# Designing a minibinder against an Alicyclobacillus DUF5348 protein

A strand methionine, its flexible, greasy side chain within reach of a binder, marked this site on the DUF5348 domain-containing protein from Alicyclobacillus. All structures and binding effects below are modelled estimates that no experiment has tested.

Target sequence: MQRAVLRYLKEYDRWVAEVGEEMFSLHCGEGFELHMGRRKVPCRIEMGRTWYVIMEDIPLVLMQNRTYRISIDL

Starting binder, 74 residues: MPGVRMAKASKAKFLRIAKEKAPNLSQESLEIIEGRIDRLIEISRGEDISEDVYMLFLNAIKQDAKEAVRESNQ

Predicted structure:
């Protein structure tokens, strides 16, 4: 598991995990942990009408102008 | 920068925003949305979450309100 910043790249319509200067594209169904302070909560990214994550069965639509701290296995 | 804690005041704010988005929601729909807010508070339990995650949660509640309106207009 690596710490990353989840960021939207508009030109590719893709969310990427940014680790330092490297960017790794996420694919539909890929899992990661969303950071909430010291808590890390498992999520899965999905694509419907928009990109969203499933967190404990709650769909949360990702906001393209924001970034999120995550842990992910790349 | 200090994070945001999901507390009782956050629940009242999220409910107010949902009602502003969808002023004619049925009591059943309001209870479903309230339950979702309770789950988000529990998931973040005691942690200072980033503004980005806070807005992710708020946007999810707005989407719940939007969806409830769409269903009620069928």

That methionine, Met36, formed a hydrophobic surface with the target's Met55, Ile58, Leu60 and Tyr68, flanked by Arg38, Arg39, Arg66 and Arg69. The binder covered it with helix 2, helix 3 and the loop between them. Each trial made substitutions in the baseline, meaning the best binder so far.

## 1. I43M+E47F+D48E+F57V

In silico, I43M+E47F+D48E+F57V lowered affinity sharply. The variant had no reliable pose. In the baseline, binder Ile43 and Phe57 both rested on target Met36 and Met55, binder Glu47 paired with target Arg38, and binder Asp48 hardly reached the target. Hydrophobic packing and a salt bridge were disturbed together, so no one substitution could be blamed.

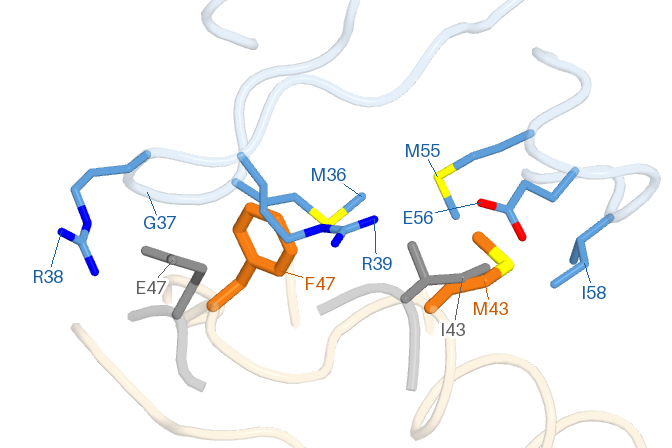
E47F and I43M laid onto the earlier pose near target Met36, Arg38 and Met55, with old side chains gray, new ones orange and target residues blue. Here and below, any dashes link polar atoms that lie close in one sampled model; the discussion ignores those that don't recur across predictions.

## 2. R36Q+S44V+E47P+E51L

R36Q+S44V+E47P+E51L was flagged for a large predicted affinity loss. No binding mode could be trusted. Binder Ser44 and Glu51 had only grazed the target, while binder Arg36 had lain against target Ile58. Proline at 47 removed the charge facing target Arg38 and may also have constrained the loop.

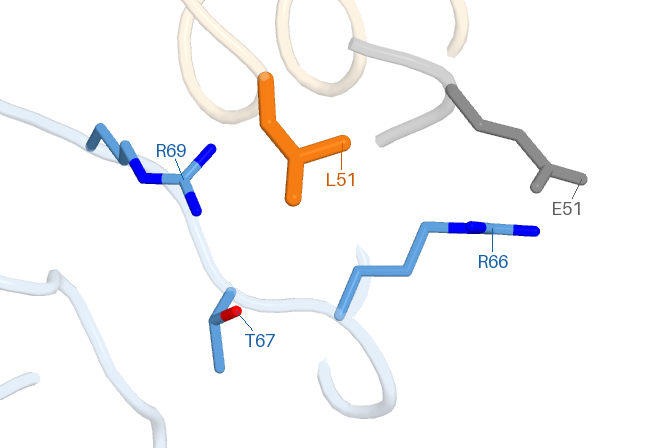
E51L laid onto the earlier pose near target Arg66, Thr67 and Arg69.

## 3. R39Y+A60V

For binding the target, R39Y+A60V presumably made the binder far inferior to the baseline. Binder Tyr39 still hydrogen-bonded to target Glu56 and touched Ile58, and binder Val60 still met target Leu60. Elsewhere, binder Leu40 lost target Ile58 and binder Ile43 lost target Val41 and Glu56, although new contacts formed at target Met36. The substitutions may have shifted helix 2, but the contacts only partly explained so large a drop.

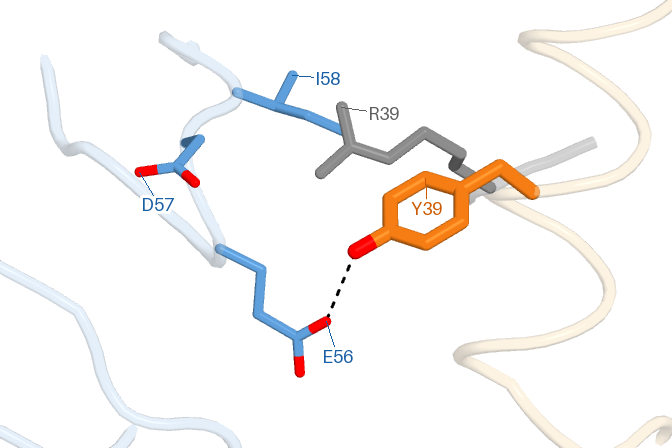
R39Y beside target Glu56, Asp57 and Ile58.

## 4. E51R

E51R had essentially no predicted effect on binding. Binder residue 51, on helix 3, merely brushed target Arg66 as either glutamate or arginine. It probably sat too far out for the charge reversal to matter, and the baseline stayed.

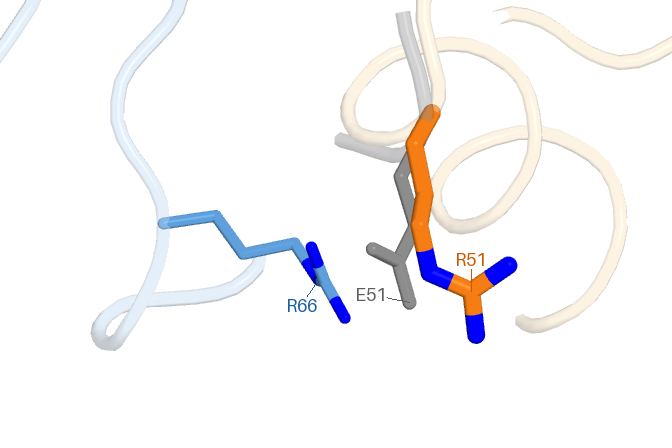
E51R near target Arg66.

## 5. D52A+M55P

Between the baseline and D52A+M55P, the baseline was by far the better predicted binder. Binder Asp52 had formed a salt bridge with target Arg66 and touched Thr67 and Tyr68; alanine kept only Tyr68. Binder Pro55 retained target Met63 but lost Arg66. Proline also lacks the amide hydrogen a helix needs, so both lost contacts and a strained helix 3 were plausible causes.

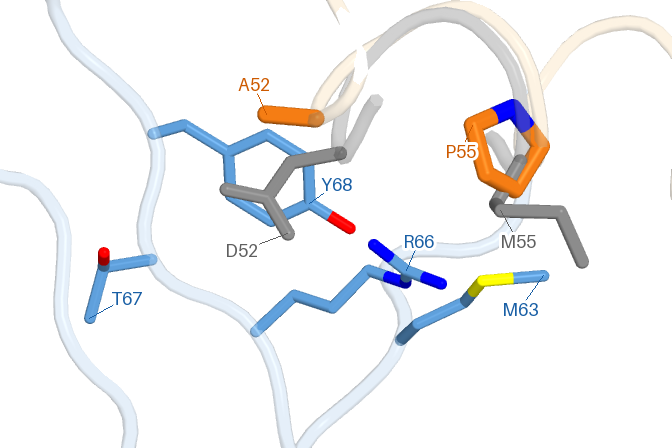
D52A and M55P beside target Met63, Arg66, Thr67 and Tyr68.

## 6. R36W+E47W

Modelling suggested that R36W+E47W would weaken binding greatly. The complex did not settle into a dependable pose. Rigid indole rings replaced the flexible binder side chains that had met target Ile58 and the Arg38–Arg39 pair, but without a pose their individual effects were unknown.

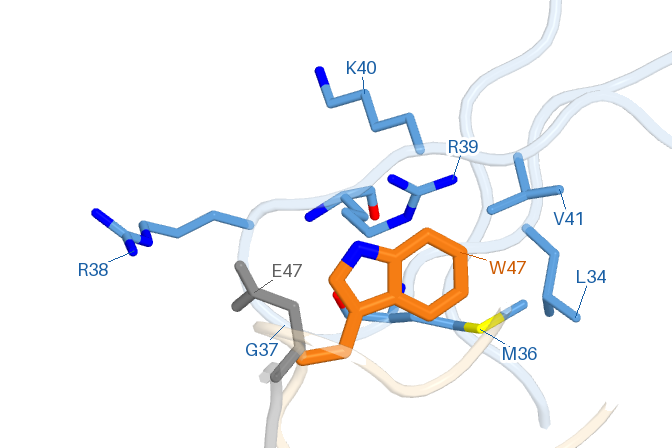
E47W laid onto the earlier pose near target Met36, Arg38 and Arg39.

## 7. E47R+D52K

E47R+D52K drew a flag for a severe predicted affinity loss. Its placement on the target was uncertain. Binder Glu47 and Asp52 had formed salt bridges with target Arg38 and Arg66, respectively. Making both positive probably turned attraction into repulsion.

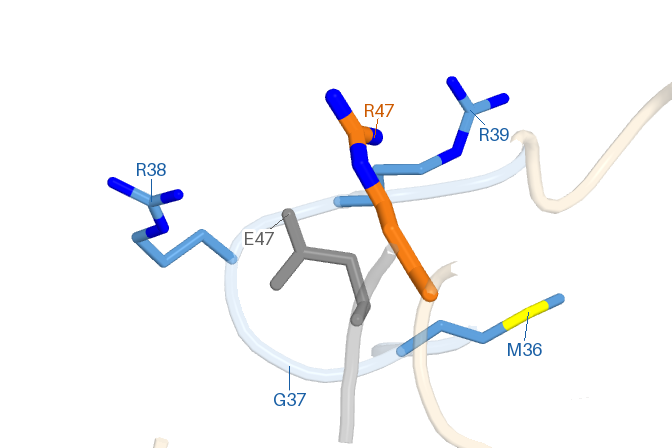
E47R laid onto the earlier pose near target Arg38 and Arg39.

## 8. R45Y+D52Y

R45Y+D52Y was expected to bind much less well than the baseline. Binder Tyr45 gained packing on target Arg39, but binder Tyr52 held none of aspartate's contacts with target Arg66, Thr67 and Tyr68. Binder Glu47 also lost its hydrogen bond to the target Arg38 backbone. A ring may have been too large for position 52, though the pair was not separated.

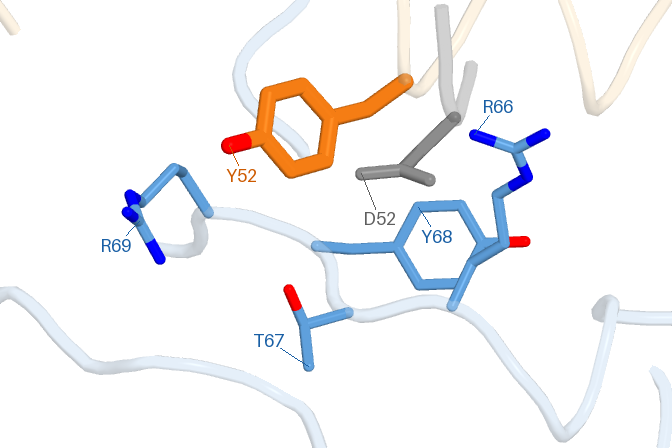
D52Y near target Arg66, Thr67 and Tyr68.

## 9. E47D

The predicted effect of E47D on binding was unfavorable. The shorter binder side chain kept its salt bridge with target Arg38, and its hydrogen bond moved from the backbone of Arg38 to that of Arg39. It no longer packed against either arginine. Since the charge was unchanged, reach and packing seemed to matter at this loop position.

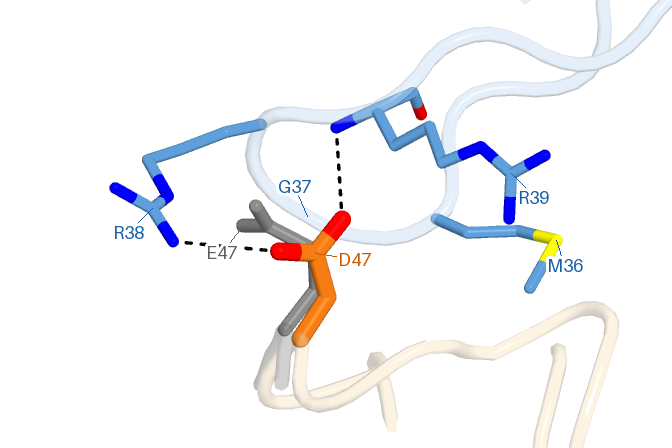
E47D beside target Gly37, Arg38 and Arg39.

## 10. D52N

Of the baseline and D52N, the better predicted binder was the variant. Binder Asn52 exchanged the salt bridge with target Arg66 for a hydrogen bond, kept packing on Arg66 and Tyr68, and added a hydrogen bond to the Thr67 backbone. Asparagine is about the size of aspartate but can donate as well as accept hydrogen bonds, which probably suited this spot.

Binder Ser50 and Val53 also engaged target Met36, and binder Arg70 moved away from the like-charged target Arg49, while binder Glu47 lost its backbone hydrogen bond. D52N was carried forward.

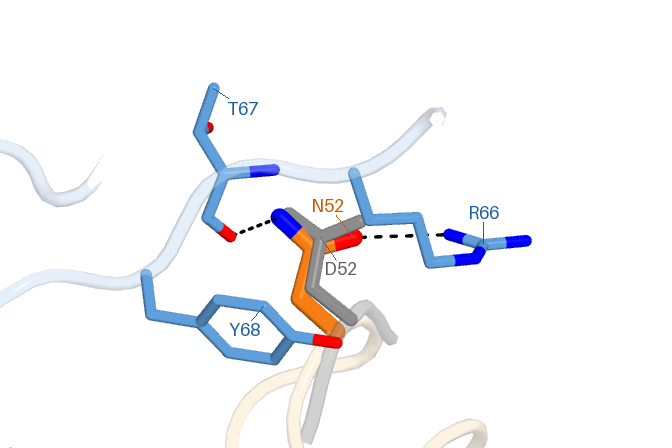
D52N beside target Arg66, Thr67 and Tyr68.

## 11. S44T+E47Y+S50D+D64F

In silico, S44T+E47Y+S50D+D64F raised affinity. Binder Thr44 packed on target Met36, which serine had only skimmed. Binder Tyr47 gave up the salt bridge and instead lay against target Arg38 and Arg39, whose long side chains offer a ring a flat surface. Binder Asp50 kept the backbone pairing with target Met36 and added a salt bridge to Arg69.

On helix 3, binder Phe64 reached target Ile58 where aspartate had made no lasting contact, while binder Arg36 left Ile58. Any of these could have contributed, and all four substitutions entered the baseline.

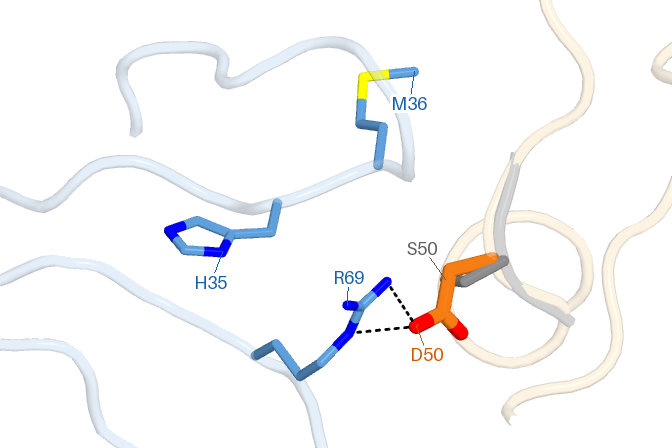
S50D beside target His35, Met36 and Arg69.

## 12. K62D

K62D was flagged as probably neutral for predicted affinity. Neither lysine nor aspartate at this helix 3 position stayed in contact with the target, which likely explained the indifference. The binder kept Lys62.

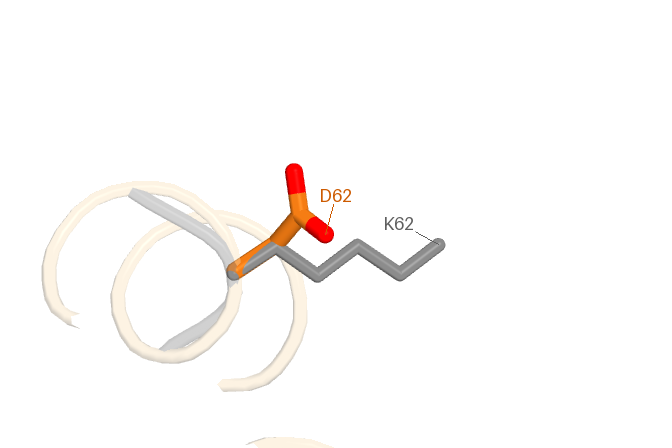
K62D, with no target residue close enough to be drawn.

## 13. R36W+I43R+F64I+R70W

In modelled binding, R36W+I43R+F64I+R70W left the binder inferior to the baseline. Binder Trp36 added target Ile58 to its Pro59 contact, and binder Trp70 removed the like-charge approach to target Arg49. Binder Arg43 formed salt bridges with target Glu56 and Asp57 but abandoned Met36 and Val41.

Binder Ile64 lost target Ile58, and binder Leu56 and Ala60 lost target Leu62 and Leu60, respectively. The new ion pairs apparently did not make up for the lost hydrophobic packing.

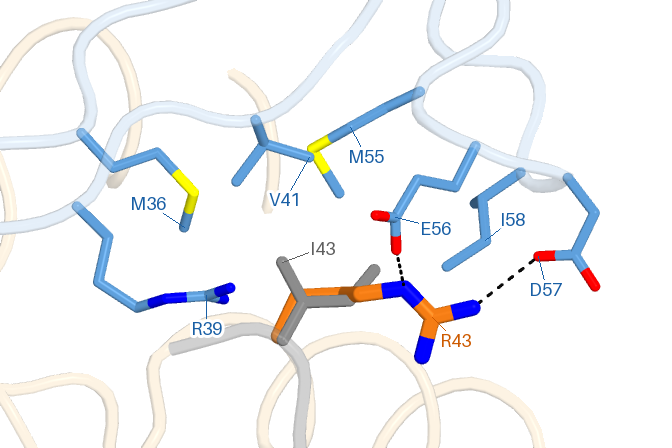
I43R among target Met36, Val41, Glu56 and Asp57.

## 14. L40Q+T44I+R45Y+L56F

L40Q+T44I+R45Y+L56F was strongly unfavorable for predicted binding. No credible pose emerged. Binder Leu40 had covered target Ile58, and binder Leu56 had fitted against target Leu60, Leu62 and Tyr68. A polar amide at the first or a larger ring at the second could have spoiled the fit, as could the changes at 44 and 45, which had touched target Met36 and Arg39.

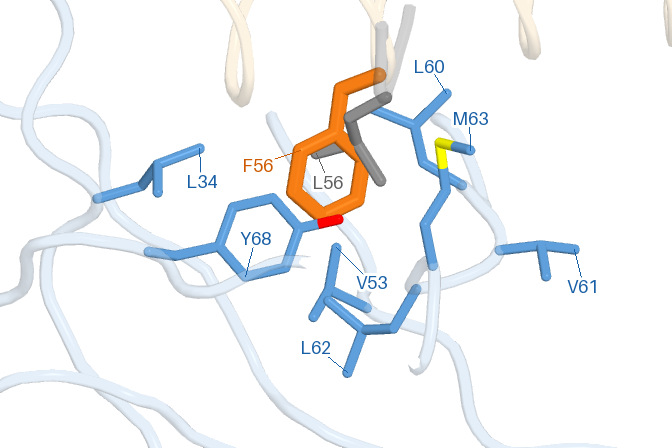
L56F near target Leu60, Leu62 and Tyr68.

## 15. Y47D+N52D

Compared with Y47D+N52D, the baseline was the better predicted binder. Binder Asp47 traded ring packing for a salt bridge with target Arg39. Binder Asp52 regained its salt bridge with target Arg66 but lost the Thr67 backbone hydrogen bond, and binder Phe57 slipped off target Met36. As in trials 9 and 10, pairing an aspartate with an arginine seemed insufficient at these positions.

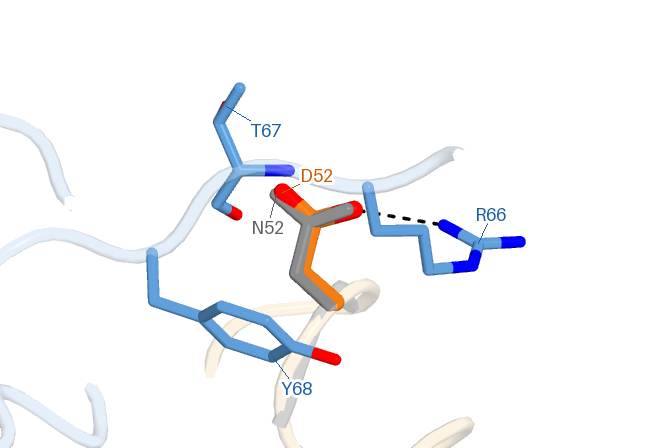
N52D beside target Arg66, Thr67 and Tyr68.

## 16. R36L+I43N+Y47D+D50W

The calculations pointed to much lower affinity for R36L+I43N+Y47D+D50W. The variant could not be placed with confidence. It put a polar group where binder Ile43 had met target Met36, Val41 and Met55, removed the ring at 47 and the acid facing target Arg69, and changed the side chain touching target Pro59. Their separate costs were unresolved.

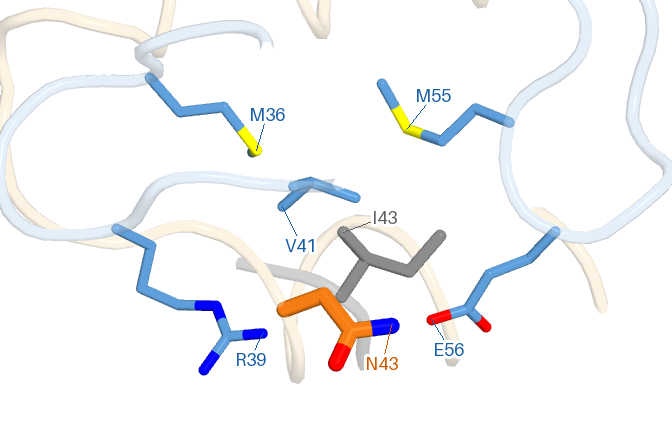
I43N laid onto the earlier pose near target Met36, Val41 and Met55.

## 17. E34I+Y47D+N52S+F64Y

E34I+Y47D+N52S+F64Y registered as making little difference to predicted affinity. Binder residue 34 stayed off the interface, and binder Asp47 scarcely reached target Arg39. Binder Ser52 lost target Arg66 but kept Tyr68 and the Thr67 backbone hydrogen bond. Binder Tyr64 swapped packing on target Ile58 for a hydrogen bond to the Pro59 backbone, and binder Asp50 shifted its backbone partner from target Met36 to Gly37.

Gains and losses may have cancelled, and the ring at 47 was apparently dispensable in this combination. The baseline was retained.

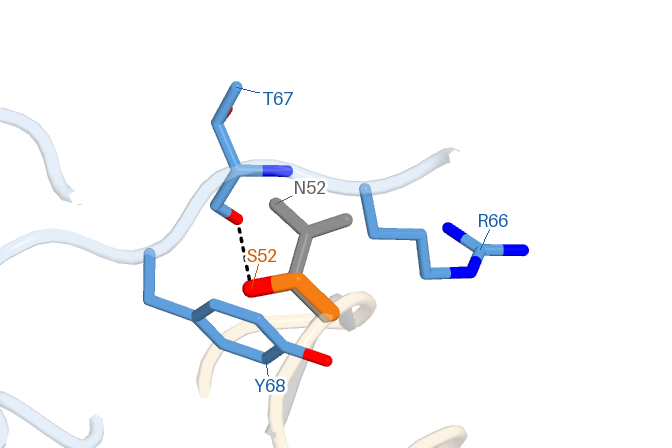
N52S beside target Arg66, Thr67 and Tyr68.

## 18. I49R

I49R presumably made the binder far weaker than the baseline. Binder Ile49 had packed on target Met36, whereas arginine found no stable partner. The loop loosened around it: binder Asp50 lost its backbone pairing with target Met36, and binder Arg45 and Tyr47 lost packing on target Arg39 and Arg38, respectively. This lone substitution suggested that a hydrophobic side chain at 49 anchored the loop.

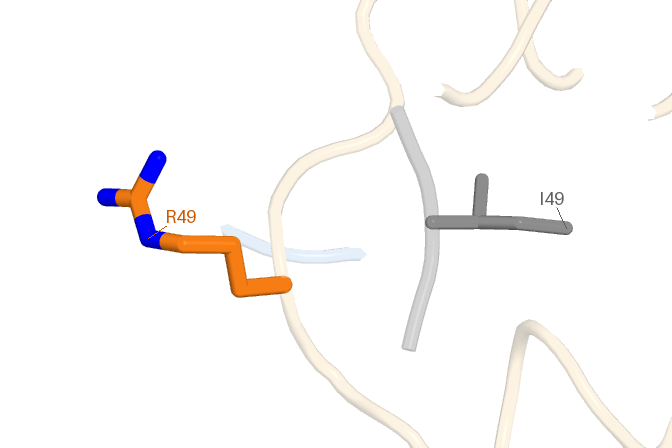
I49R with the old binder laid onto the new pose, and no target residue close enough to be drawn.

## 19. I33Y+R36H

The computed effect of I33Y+R36H on binding was favorable. Binder residue 33 made no lasting target contact before or after, while binder His36 packed on target Ile58 where arginine had touched Pro59. Binder Tyr47 reached target Met36, binder Asp48 paired backbones with target Gly37, and binder Gln63 met target Val61.

Binder Arg39 and Ile43 lost hydrogen bonds involving the backbone, and Ile43 left target Val41. The pose seemed to have shifted, with neither substitution assignable as the cause. Both were kept.

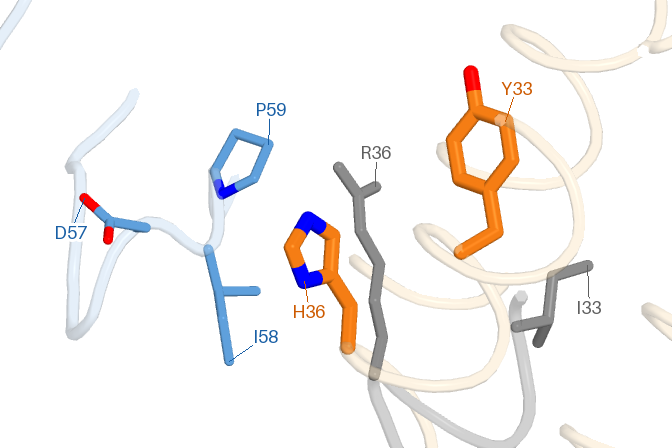
R36H and I33Y, shown with target Asp57, Ile58 and Pro59.

## The best design

The trial 19 variant was the best overall, carrying I33Y+R36H+S44T+E47Y+S50D+D52N+D64F. It was predicted to bind far better than the start, with a confidently modelled interface.

Final binder: MPGVRMAKASKAKFLRIAKEKAPNLSQESLEIYEGHIDRLIEITRGYDIDENVYMLFLNAIKQFAKEAVRESNQ

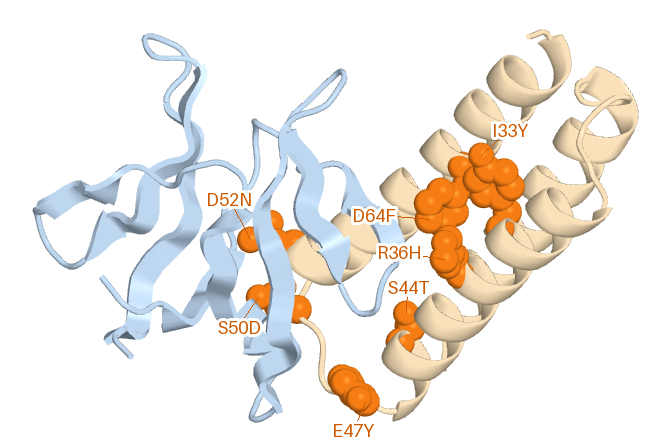
The final complex, with the target pale blue, the binder pale orange and side chains that differ from the start as orange spheres.

## What this target wants from a binder

The predictions favored continuous hydrophobic cover. Target Met36 was met by binder Tyr47, Ile49, Val53 and Phe57, with the clearest evidence for Ile49. Binder Leu56, Phe57 and Ala60 covered target Leu60, while binder His36, Leu40 and Phe64 gathered around target Ile58. Most of these assignments rested on contacts and combined substitutions.

At the polar rim, the models favored a small neutral hydrogen-bonding residue at binder position 52, preferably asparagine, reaching the target Thr67 backbone. The best design also paired binder Asp50 with target Arg69 and binder Arg39 with target Glu56. Binder positions 51 and 62 tolerated charge reversal.

The predictions argued against arginine at binder position 49 and generally against aspartate at 47. From combined substitutions, they also cautioned against positive charges at 47 and 52, a large ring at 52, polar residues at 40 and 43, and proline in helix 3. Added salt bridges did not reliably improve predicted binding when packing or backbone hydrogen bonds were lost in exchange.